The target is a bacterial NIPSNAP domain-containing protein: MRQPAPFFLVRAAPRDAVREEFLRWVRTVHLRDVRRIPGIAAIRWGVTPGGTMLALYQFEDAETVRSALESPQAAYARGTWERWIPHLEEFQVELFAAVEVSPAELSSN

The starting binder is a nanobody: ELQLVESGGGLVQAGGSLTVSCAASGRTSSLKISGWSRQAPGKERELVAGINGLGFTFYADSVKGRFTISRDNAKNTLYLQMNSLKPEDTAMYYCAATTSSLIRRPSIESFGYWGQGTQVTVSG

Folding the sequences together gives this model.
């Protein structure tokens, strides 16, 4: 079993009135700010047909997660969500300790 | 059983500051989002501020820039620092919590656990 480093999941569903502006902000401002956070190794993200944004921010390793989340860059990026959260239908964030498994391990045979 | 107990309310002059606290006990590890609401006489209860376990915060427009929500996870205590208080901030302040990690458009209906409240009165 491989033990990938933790990742941070962000899910945001904007109301229709702010969808275009919100998604433009994600692409041009928010993701740029996330790339500046020390300890972020990769970003994967997308938008559902209904306009829900989903992003996965992969940490380099478990030992850097706390310093990354406590960094000034992370504090700044986190603060910029205050403008948006009241205008979102839904907003969720989670920190995951991911585990990678093979198909054979899932069958438990 | 989860219990929420507010404290720190009182009388304060306009322009002054006050911190209210909410101590959580019981099954606190399941809480994902905590917040503050208030209800003034003759008014509907309104959500004032919220914070999740990862430090994301949100505020009602009426308090943004004046109020700061924070949490001490080691003590299971939620705080609301209220600065530049106005007479219209006079209300019963209630601590709220939910086991869902989902923040919906500001709504008191998202919270299933409530304290008994602490009175804040702003004179002048």
């Amino acid at each position: 079993m491989r033990q990938p480093a933790p990742f941070f999941l962000v899910r945001a569903a904007p109301r229709d009135a702010v969808r275009e502006e919100f998604l433009r902000w994600v692409r041009t401002v928010h993701l740029r700010d996330v790339r500046r956070i020390p300890g972020i190794a990769a970003i994967r993200w997308g938008v559902t047909p209904g306009g829900t944004m989903l992003a996965l921010y992969q940490f380099e390793d478990a030992e850097t997660v706390r310093s990354a989340l406590e960094s000034p860059q992370a504090a700044y990026a986190r603060g910029t969500w205050e403008r948006w959260i009241p205008h979102l239908e839904e907003f969720q964030v989670e920190l995951f300790a991911a585990v990678e498994v093979s198909p054979a391990e899932l069958s438990s045979n | 059983e989860l219990q929420l107990v507010e404290s720190g309310g009182g009388l304060v002059q306009a322009g002054g500051s006050l911190t209210v606290s909410c101590a959580a006990s019981g099954r606190t590890s399941s809480l994902k989002i905590s917040g503050w609401s208030r209800q003034a006489p003759g008014k509907e209860r309104e959500l004032v501020a919220g914070i999740n376990g990862l430090g994301f915060t949100f505020y009602a427009d009426s308090v943004k820039g004046r109020f700061t929500i924070s949490r001490d996870n080691a003590k299971n205590t939620l705080y609301l620092q209220m600065n530049s208080l106005k007479p219209e901030d006079t209300a019963m302040y209630y601590c709220a919590a939910t086991t869902s990690s989902l923040i919906r458009r500001p709504s008191i209906e998202s919270f299933g656990y409530w304290g008994q409240g602490t009175q804040v009165t702003v004179s002048g």

The site spans target strands carrying Phe8 and Glu89 through Leu95, and a helix carrying Arg78, Trp81, Glu82 and Ile85. The nanobody's CDR2 lies across helix and strands, while CDR3 pairs with the target's backbone at Glu89 and Phe91. Numbering is sequential along each chain and follows no antibody scheme. All structures and binding effects here are computed, not measured.

The first mutant changes Tyr59 to Asn in CDR2. Its predicted binding strength is higher than the starting design's. Tyrosine rests against the target's Glu82, whereas asparagine only grazes Pro86. In CDR3, Arg105 trades its salt bridge with target Glu89 for a hydrogen bond to the Pro86 backbone, and Ile103 loses its packing against target Phe91. These mixed changes do not clearly explain the gain. The Asn59 mutant becomes the running best.

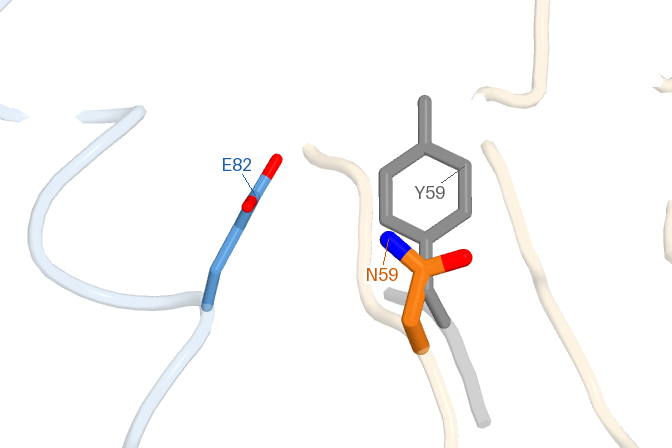
Tyr59 to Asn beside target Glu82, with the old side chain gray, the new one orange and target residues blue. These views use one predicted model apiece and draw its polar contacts as dashes; a bond that most other predictions lack is treated as absent in the text.

With Leu54 to Ile in CDR2, the modelled interaction suffers. Leucine touches the target's Phe8, Val93 and Glu94, and isoleucine no longer reaches Glu94. The two are equally large, so branching next to the backbone probably suits this surface less well.

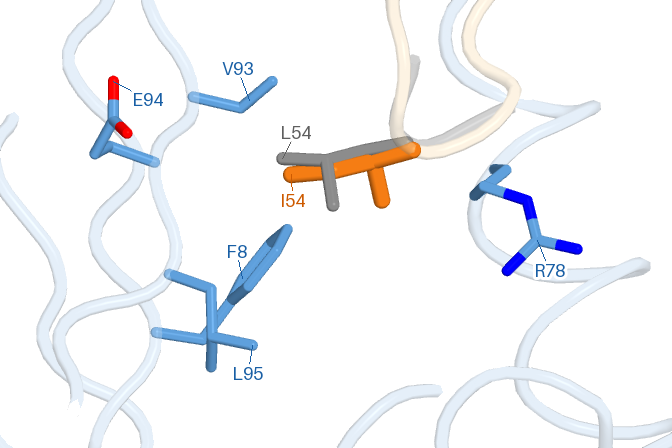
Leu54 to Ile, with target Phe8, Val93 and Glu94.

For Leu102 to Tyr in CDR3, we'd expect binding to be far weaker than the running best's. Tyrosine keeps leucine's contacts with target Glu90 and Gln92 and adds a hydrogen bond to Glu90. Among other shifts, however, the binder's Arg104 stops packing against Glu90, so the larger ring may crowd its neighbor.

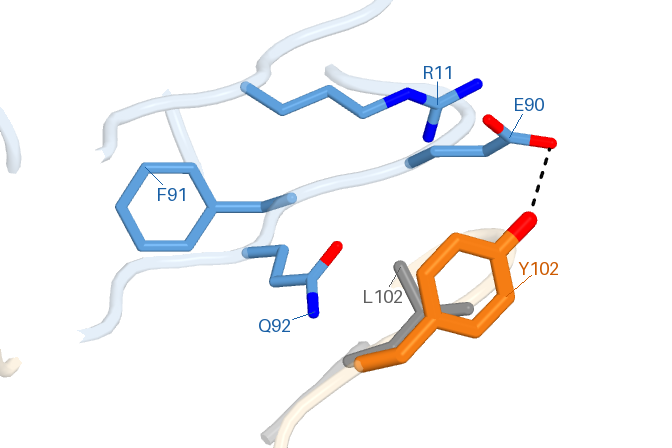
Leu102 to Tyr, with target Arg11, Glu90 and Gln92.

If Arg104 to Asn is introduced in CDR3, the predicted verdict is severe impairment. Arginine lies against the target's Glu90 and forms a salt bridge with it, which a short, neutral asparagine cannot do. The mutant has no reliable modelled placement, so the missing charge pair is an inferred cause.

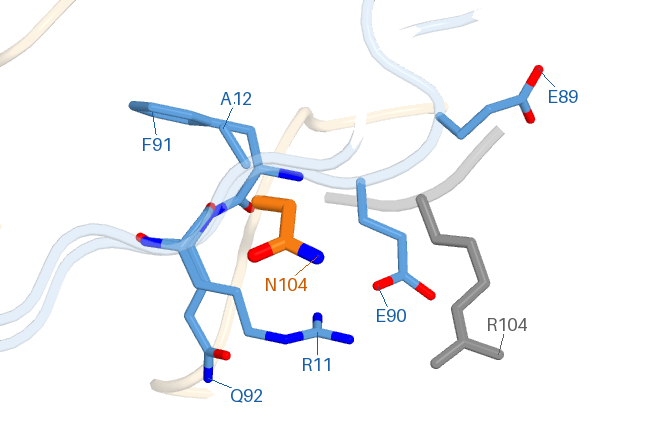
Arg104 to Asn, overlaid on the running best's pose near target Glu89 and Glu90.

With Lys32 to Arg in CDR1, the binder is predicted to hold the target much less avidly. Lysine forms a salt bridge with target Glu94, and how the mutant sits is uncertain. Since the charge is conserved, the longer side chain and its broad tip may be the difficulty.

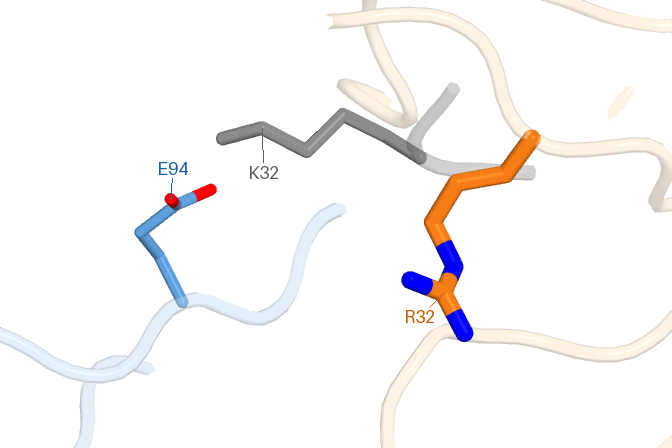
Lys32 to Arg, overlaid on the running best's pose beside target Glu94.

Pairing Leu54 to Val with Phe58 to Tyr in CDR2 sends computed binding sharply down. Leu54 normally covers the target's Phe8, Val93 and Glu94, and Phe58 leans on target Ile85. Valine shortens one hydrophobic side chain and tyrosine adds a hydroxyl to the other, but no dependable complex emerges and neither mutation can be singled out.

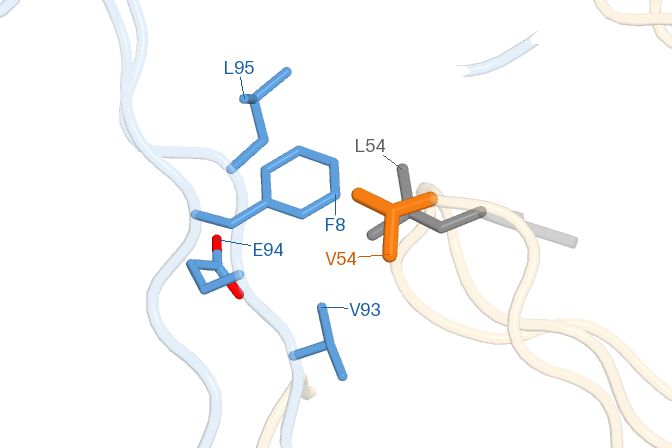
Leu54 to Val, with target Phe8, Val93, Glu94 and Leu95.

Predicted binding strength for Arg105 to Gly in CDR3 seems level with the running best. Arginine touches the target's Arg15, Leu88 and Glu89, but brings its positive charge close to that of Arg15. Glycine keeps the backbone pairing with Glu89 and hydrogen bonds to Arg15 through its own backbone. Relief from repulsion may offset the lost packing. Arg105 stays.

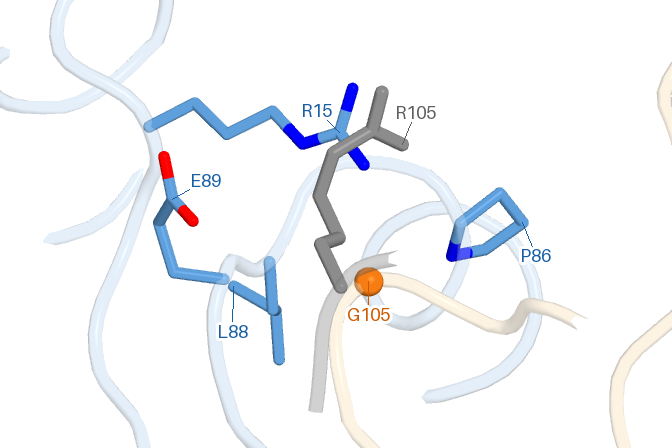
Arg105 to Gly, with target Arg15, Pro86, Leu88 and Glu89.

When Gly55 to Pro joins Asn59 to Tyr in CDR2, the modelled interaction suffers badly. Gly55 and Asn59 only brush the target's Arg78 and Pro86, respectively, and the mutant cannot be placed with confidence. It amounts to the starting design plus Pro55, which suggests that proline adds a cost of its own, perhaps by forbidding a backbone shape that glycine allows.

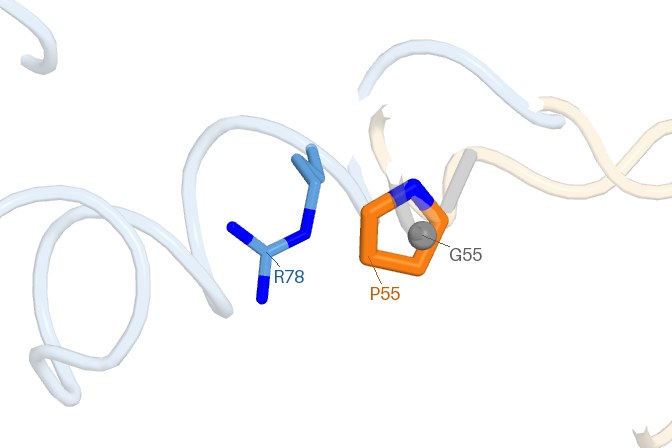
Gly55 to Pro, overlaid on the running best's pose beside target Arg78.

For Ser101 to Tyr in CDR3, we'd expect much weaker binding than the running best's. The small serine hydrogen bonds to the target's Gln92 and Glu94. Tyrosine's contacts are uncertain, but its hydroxyl sits at the far end of a ring and is unlikely to serve the same partners.

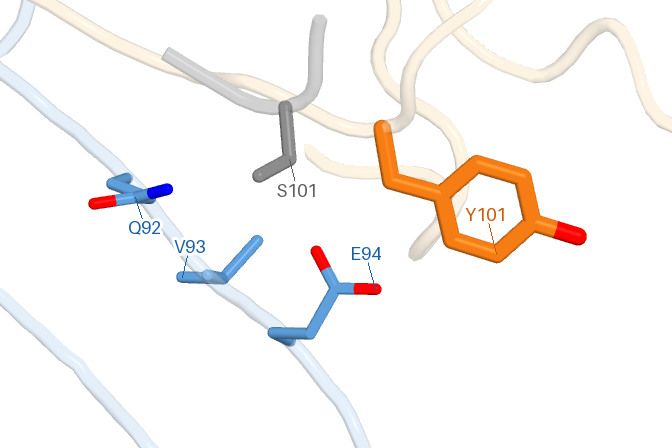
Ser101 to Tyr, overlaid on the running best's pose near target Gln92 and Glu94.

If Phe56 to Pro is introduced in CDR2, the computed result is a large impairment. Phenylalanine nestles among the target's Phe8, Arg78, Trp81, Phe91 and Val93, bridging helix and strands. Proline picks up Ile85 but loses Phe8 and Val93, and the binder's Leu54 also comes away from Val93. Proline appears too short to span this largely hydrophobic patch.

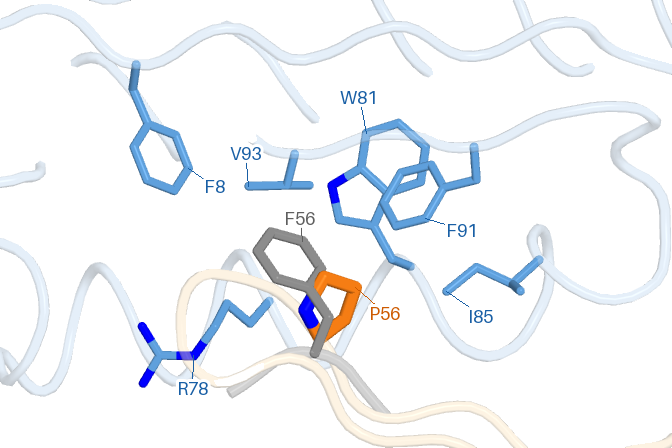
Phe56 to Pro, with target Phe8, Trp81, Ile85, Phe91 and Val93.

With Phe56 to Leu and Arg105 to Thr, the binder is expected to bind far less avidly. The pair removes the ring that meets the target's aromatic residues and puts a branched side chain where CDR3 pairs with target Glu89. No trustworthy structure results, and this mutant alone cannot separate the effects.

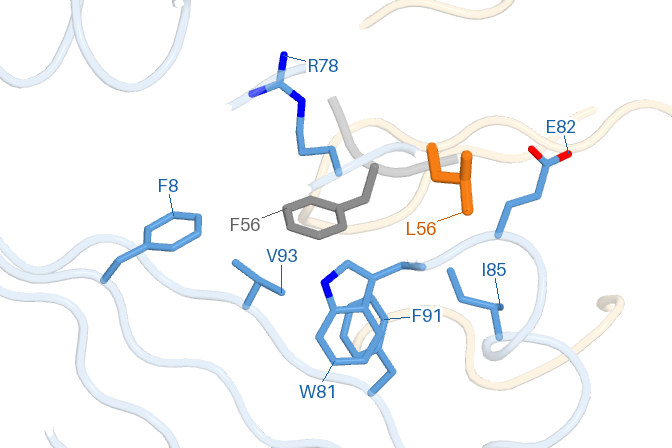
Phe56 to Leu, with target Phe8, Arg78, Trp81 and Phe91.

Predicted binding also drops steeply with Phe56 to Met and Arg105 to Tyr. Flexible methionine lacks the flat face that phenylalanine offers the target's Trp81 and Phe91, while tyrosine puts a bulky ring at the position beside target Arg15. The binding mode is unresolved, and either could contribute.

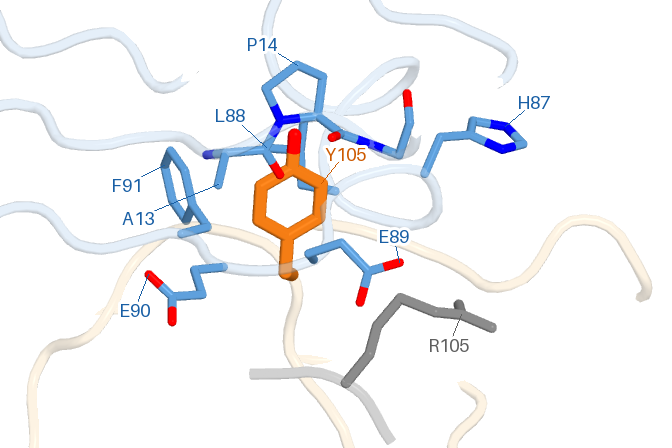
Arg105 to Tyr, overlaid on the running best's pose near target Arg15, Leu88 and Glu89.

For Phe56 to Leu alone, computed binding strength is far lower than for the running best. Again there is no convincing placement, so leucine is enough to cause a large loss without Thr105. Hydrophobicity seems insufficient here: the patch around target Phe8, Trp81 and Phe91 probably needs a ring's size and shape.

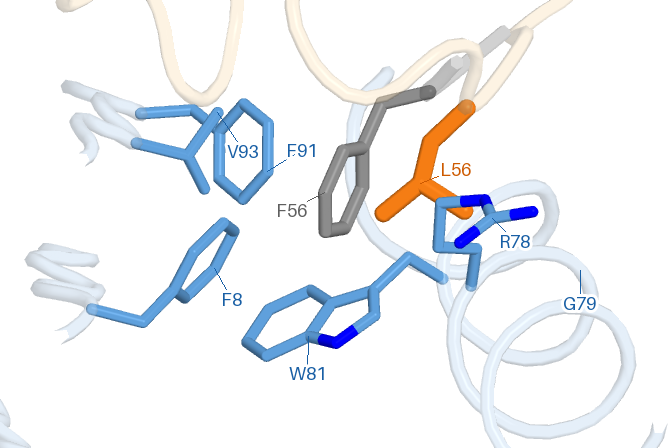
Phe56 to Leu, overlaid on the running best's pose among target Phe8, Trp81 and Phe91.

With Leu54 to Phe in CDR2 and Ile108 to Pro in CDR3, the modelled interaction benefits. Phe54 keeps the target's Phe8, Val93 and Glu94, extends to Leu95 and makes a backbone hydrogen bond to Arg78. The binder's Ile103 now meets target Ile85 and Phe91, and Arg105 recovers its salt bridge with target Glu89. Greater reach at 54 would fit the isoleucine and valine results. Position 108 makes no lasting contact either way, but proline could stiffen the loop, so the credit cannot be divided. Both mutations enter the running best.

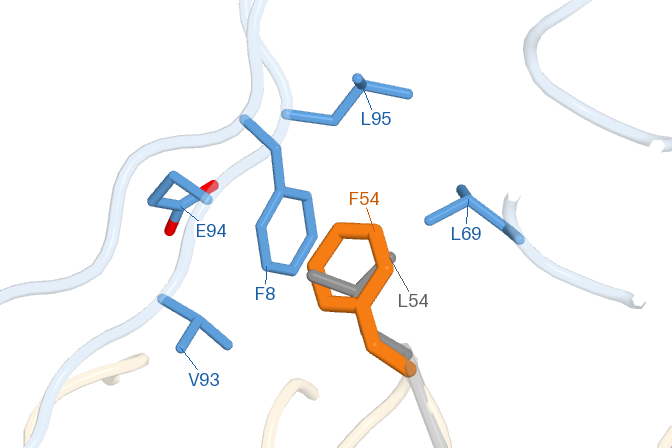
Leu54 to Phe, with target Phe8, Leu69, Val93, Glu94 and Leu95.

For Phe56 to Tyr with Leu102 to Gly, we'd expect weaker binding than the running best's. Tyrosine retains all of phenylalanine's partners. Glycine gives up leucine's hold on target Glu90 and Gln92, and the neighboring Ile103 loses its packing against target Ile85 and Phe91. The contacts point toward a looser CDR3, though a cost from the new hydroxyl is not excluded.

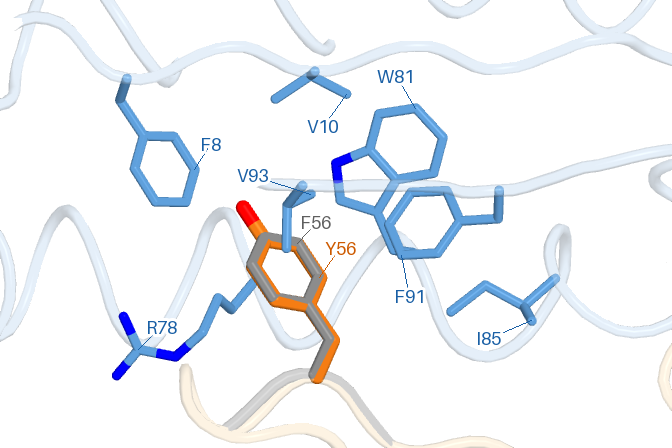
Phe56 to Tyr, with target Phe8, Arg78, Trp81, Phe91 and Val93.

If Gly55 to Gln and Pro106 to Asp are introduced, the prediction is heavy impairment. Gln55 gains contact with target Arg78, but in CDR3, Asp106 abandons proline's seat on target Ile85 and Pro86, and Arg105 loses its salt bridge with target Glu89. A carboxylate plausibly suits that nonpolar surface poorly, although replacing the glycine may also strain CDR2.

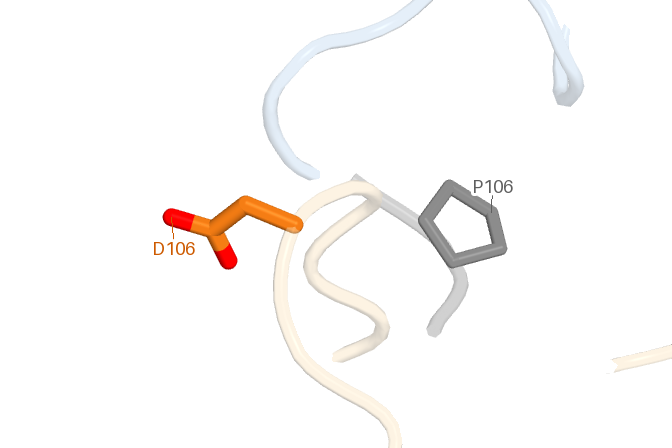
Pro106 to Asp, with the earlier binder overlaid on the mutant's pose.

With Phe56 to Pro and, in CDR3, Ile103 to Leu, the binder is predicted to bind much less avidly. Pro56 loses the target's Phe8, Trp81 and Val93. Leu103 keeps the backbone pairing with target Phe91 but not isoleucine's side-chain contacts. Proline was already very costly alone, so this says little about leucine.

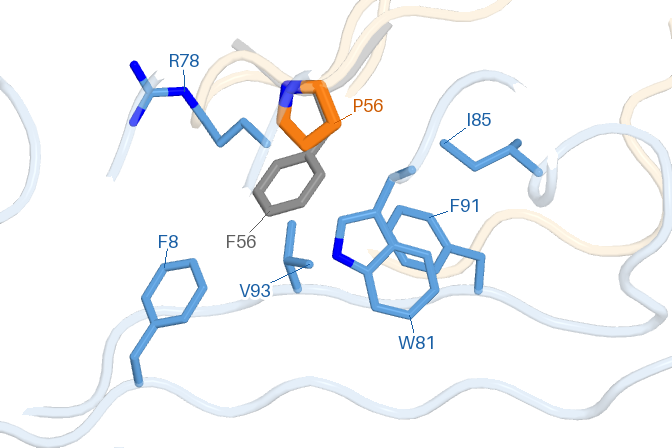
Phe56 to Pro, with target Phe8, Arg78, Trp81, Ile85 and Phe91.

Combining Phe56 to Ile with Asn59 to Tyr makes computed binding fall a long way. Ile56 touches the target's Arg78, Trp81 and Phe91 but misses Phe8 and Val93, as proline does. Tyr59 returns to target Glu82, reversing an earlier favorable mutation, so both may share in the loss.

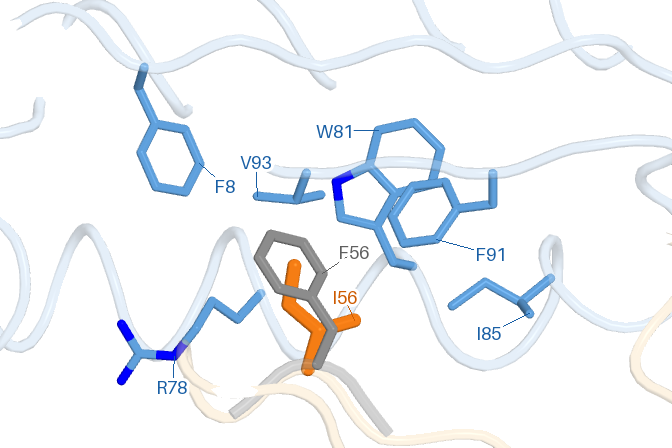
Phe56 to Ile, with target Phe8, Arg78, Trp81, Phe91 and Val93.

Predicted binding strength for Leu31 to Ile in CDR1 with Ile103 to Leu is higher than for the running best. Neither residue at 31 keeps steady contact with the target. Leu103 preserves the backbone bond to target Phe91 while shedding isoleucine's packing against Ile85 and Phe91. The contacts do not explain the gain, and neither mutation is tested alone. Both are kept.

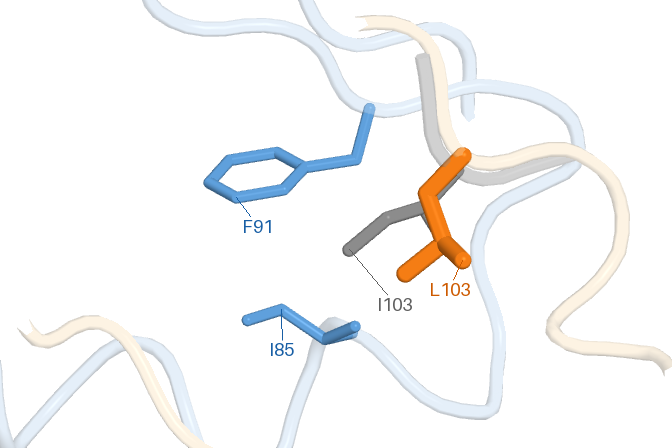
Ile103 to Leu, with target Ile85 and Phe91.

That mutant is the best design overall, predicted to bind far better than the start. It carries Leu31 to Ile, Leu54 to Phe, Tyr59 to Asn, Ile103 to Leu and Ile108 to Pro: ELQLVESGGGLVQAGGSLTVSCAASGRTSSIKISGWSRQAPGKERELVAGINGFGFTFNADSVKGRFTISRDNAKNTLYLQMNSLKPEDTAMYYCAATTSSLLRRPSPESFGYWGQGTQVTVSG

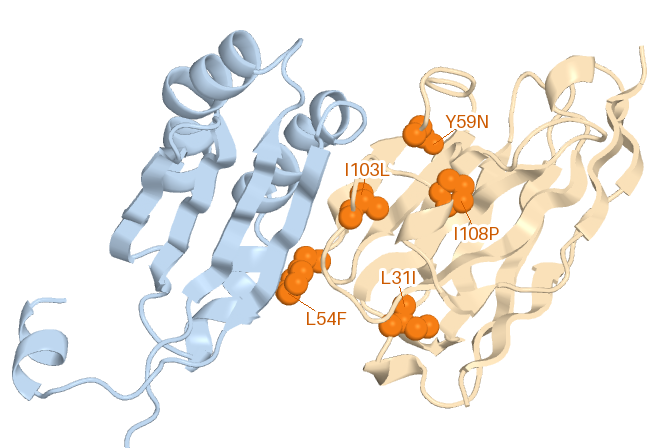
The final complex, with the target pale blue, the binder pale orange and side chains that differ from the start as orange spheres.

Against this target, the predictions favor an aromatic CDR2. Phe56 spans the patch formed by target Phe8, Arg78, Trp81, Phe91 and Val93, Phe54 extends the cover to target Leu95, and Phe58 rests on target Ile85 and Pro86. Glycine is the safest choice at 55, and asparagine is preferred to tyrosine at 59.

Along the strand, they favor backbone pairing from binder positions 103 and 105, supported by well-fitted polar side chains: Lys32 for target Glu94, Arg104 for target Glu90, and a small Ser101 for target Gln92 and Glu94. The binder's Leu102 and Pro106 supply nonpolar packing, while the side chain at 105 appears dispensable. Phe54 with Pro108, and Ile31 with Leu103, are supported only as pairs and are best carried that way.

The predictions argue against nonaromatic residues at 56, tyrosine at 101 or 102, arginine at 32, loss of the charge at 104 and, less firmly, branching next to the backbone at 54. An added hydrogen bond or a conserved charge does not secure predicted binding here, where the side chain's shape seems to matter as well.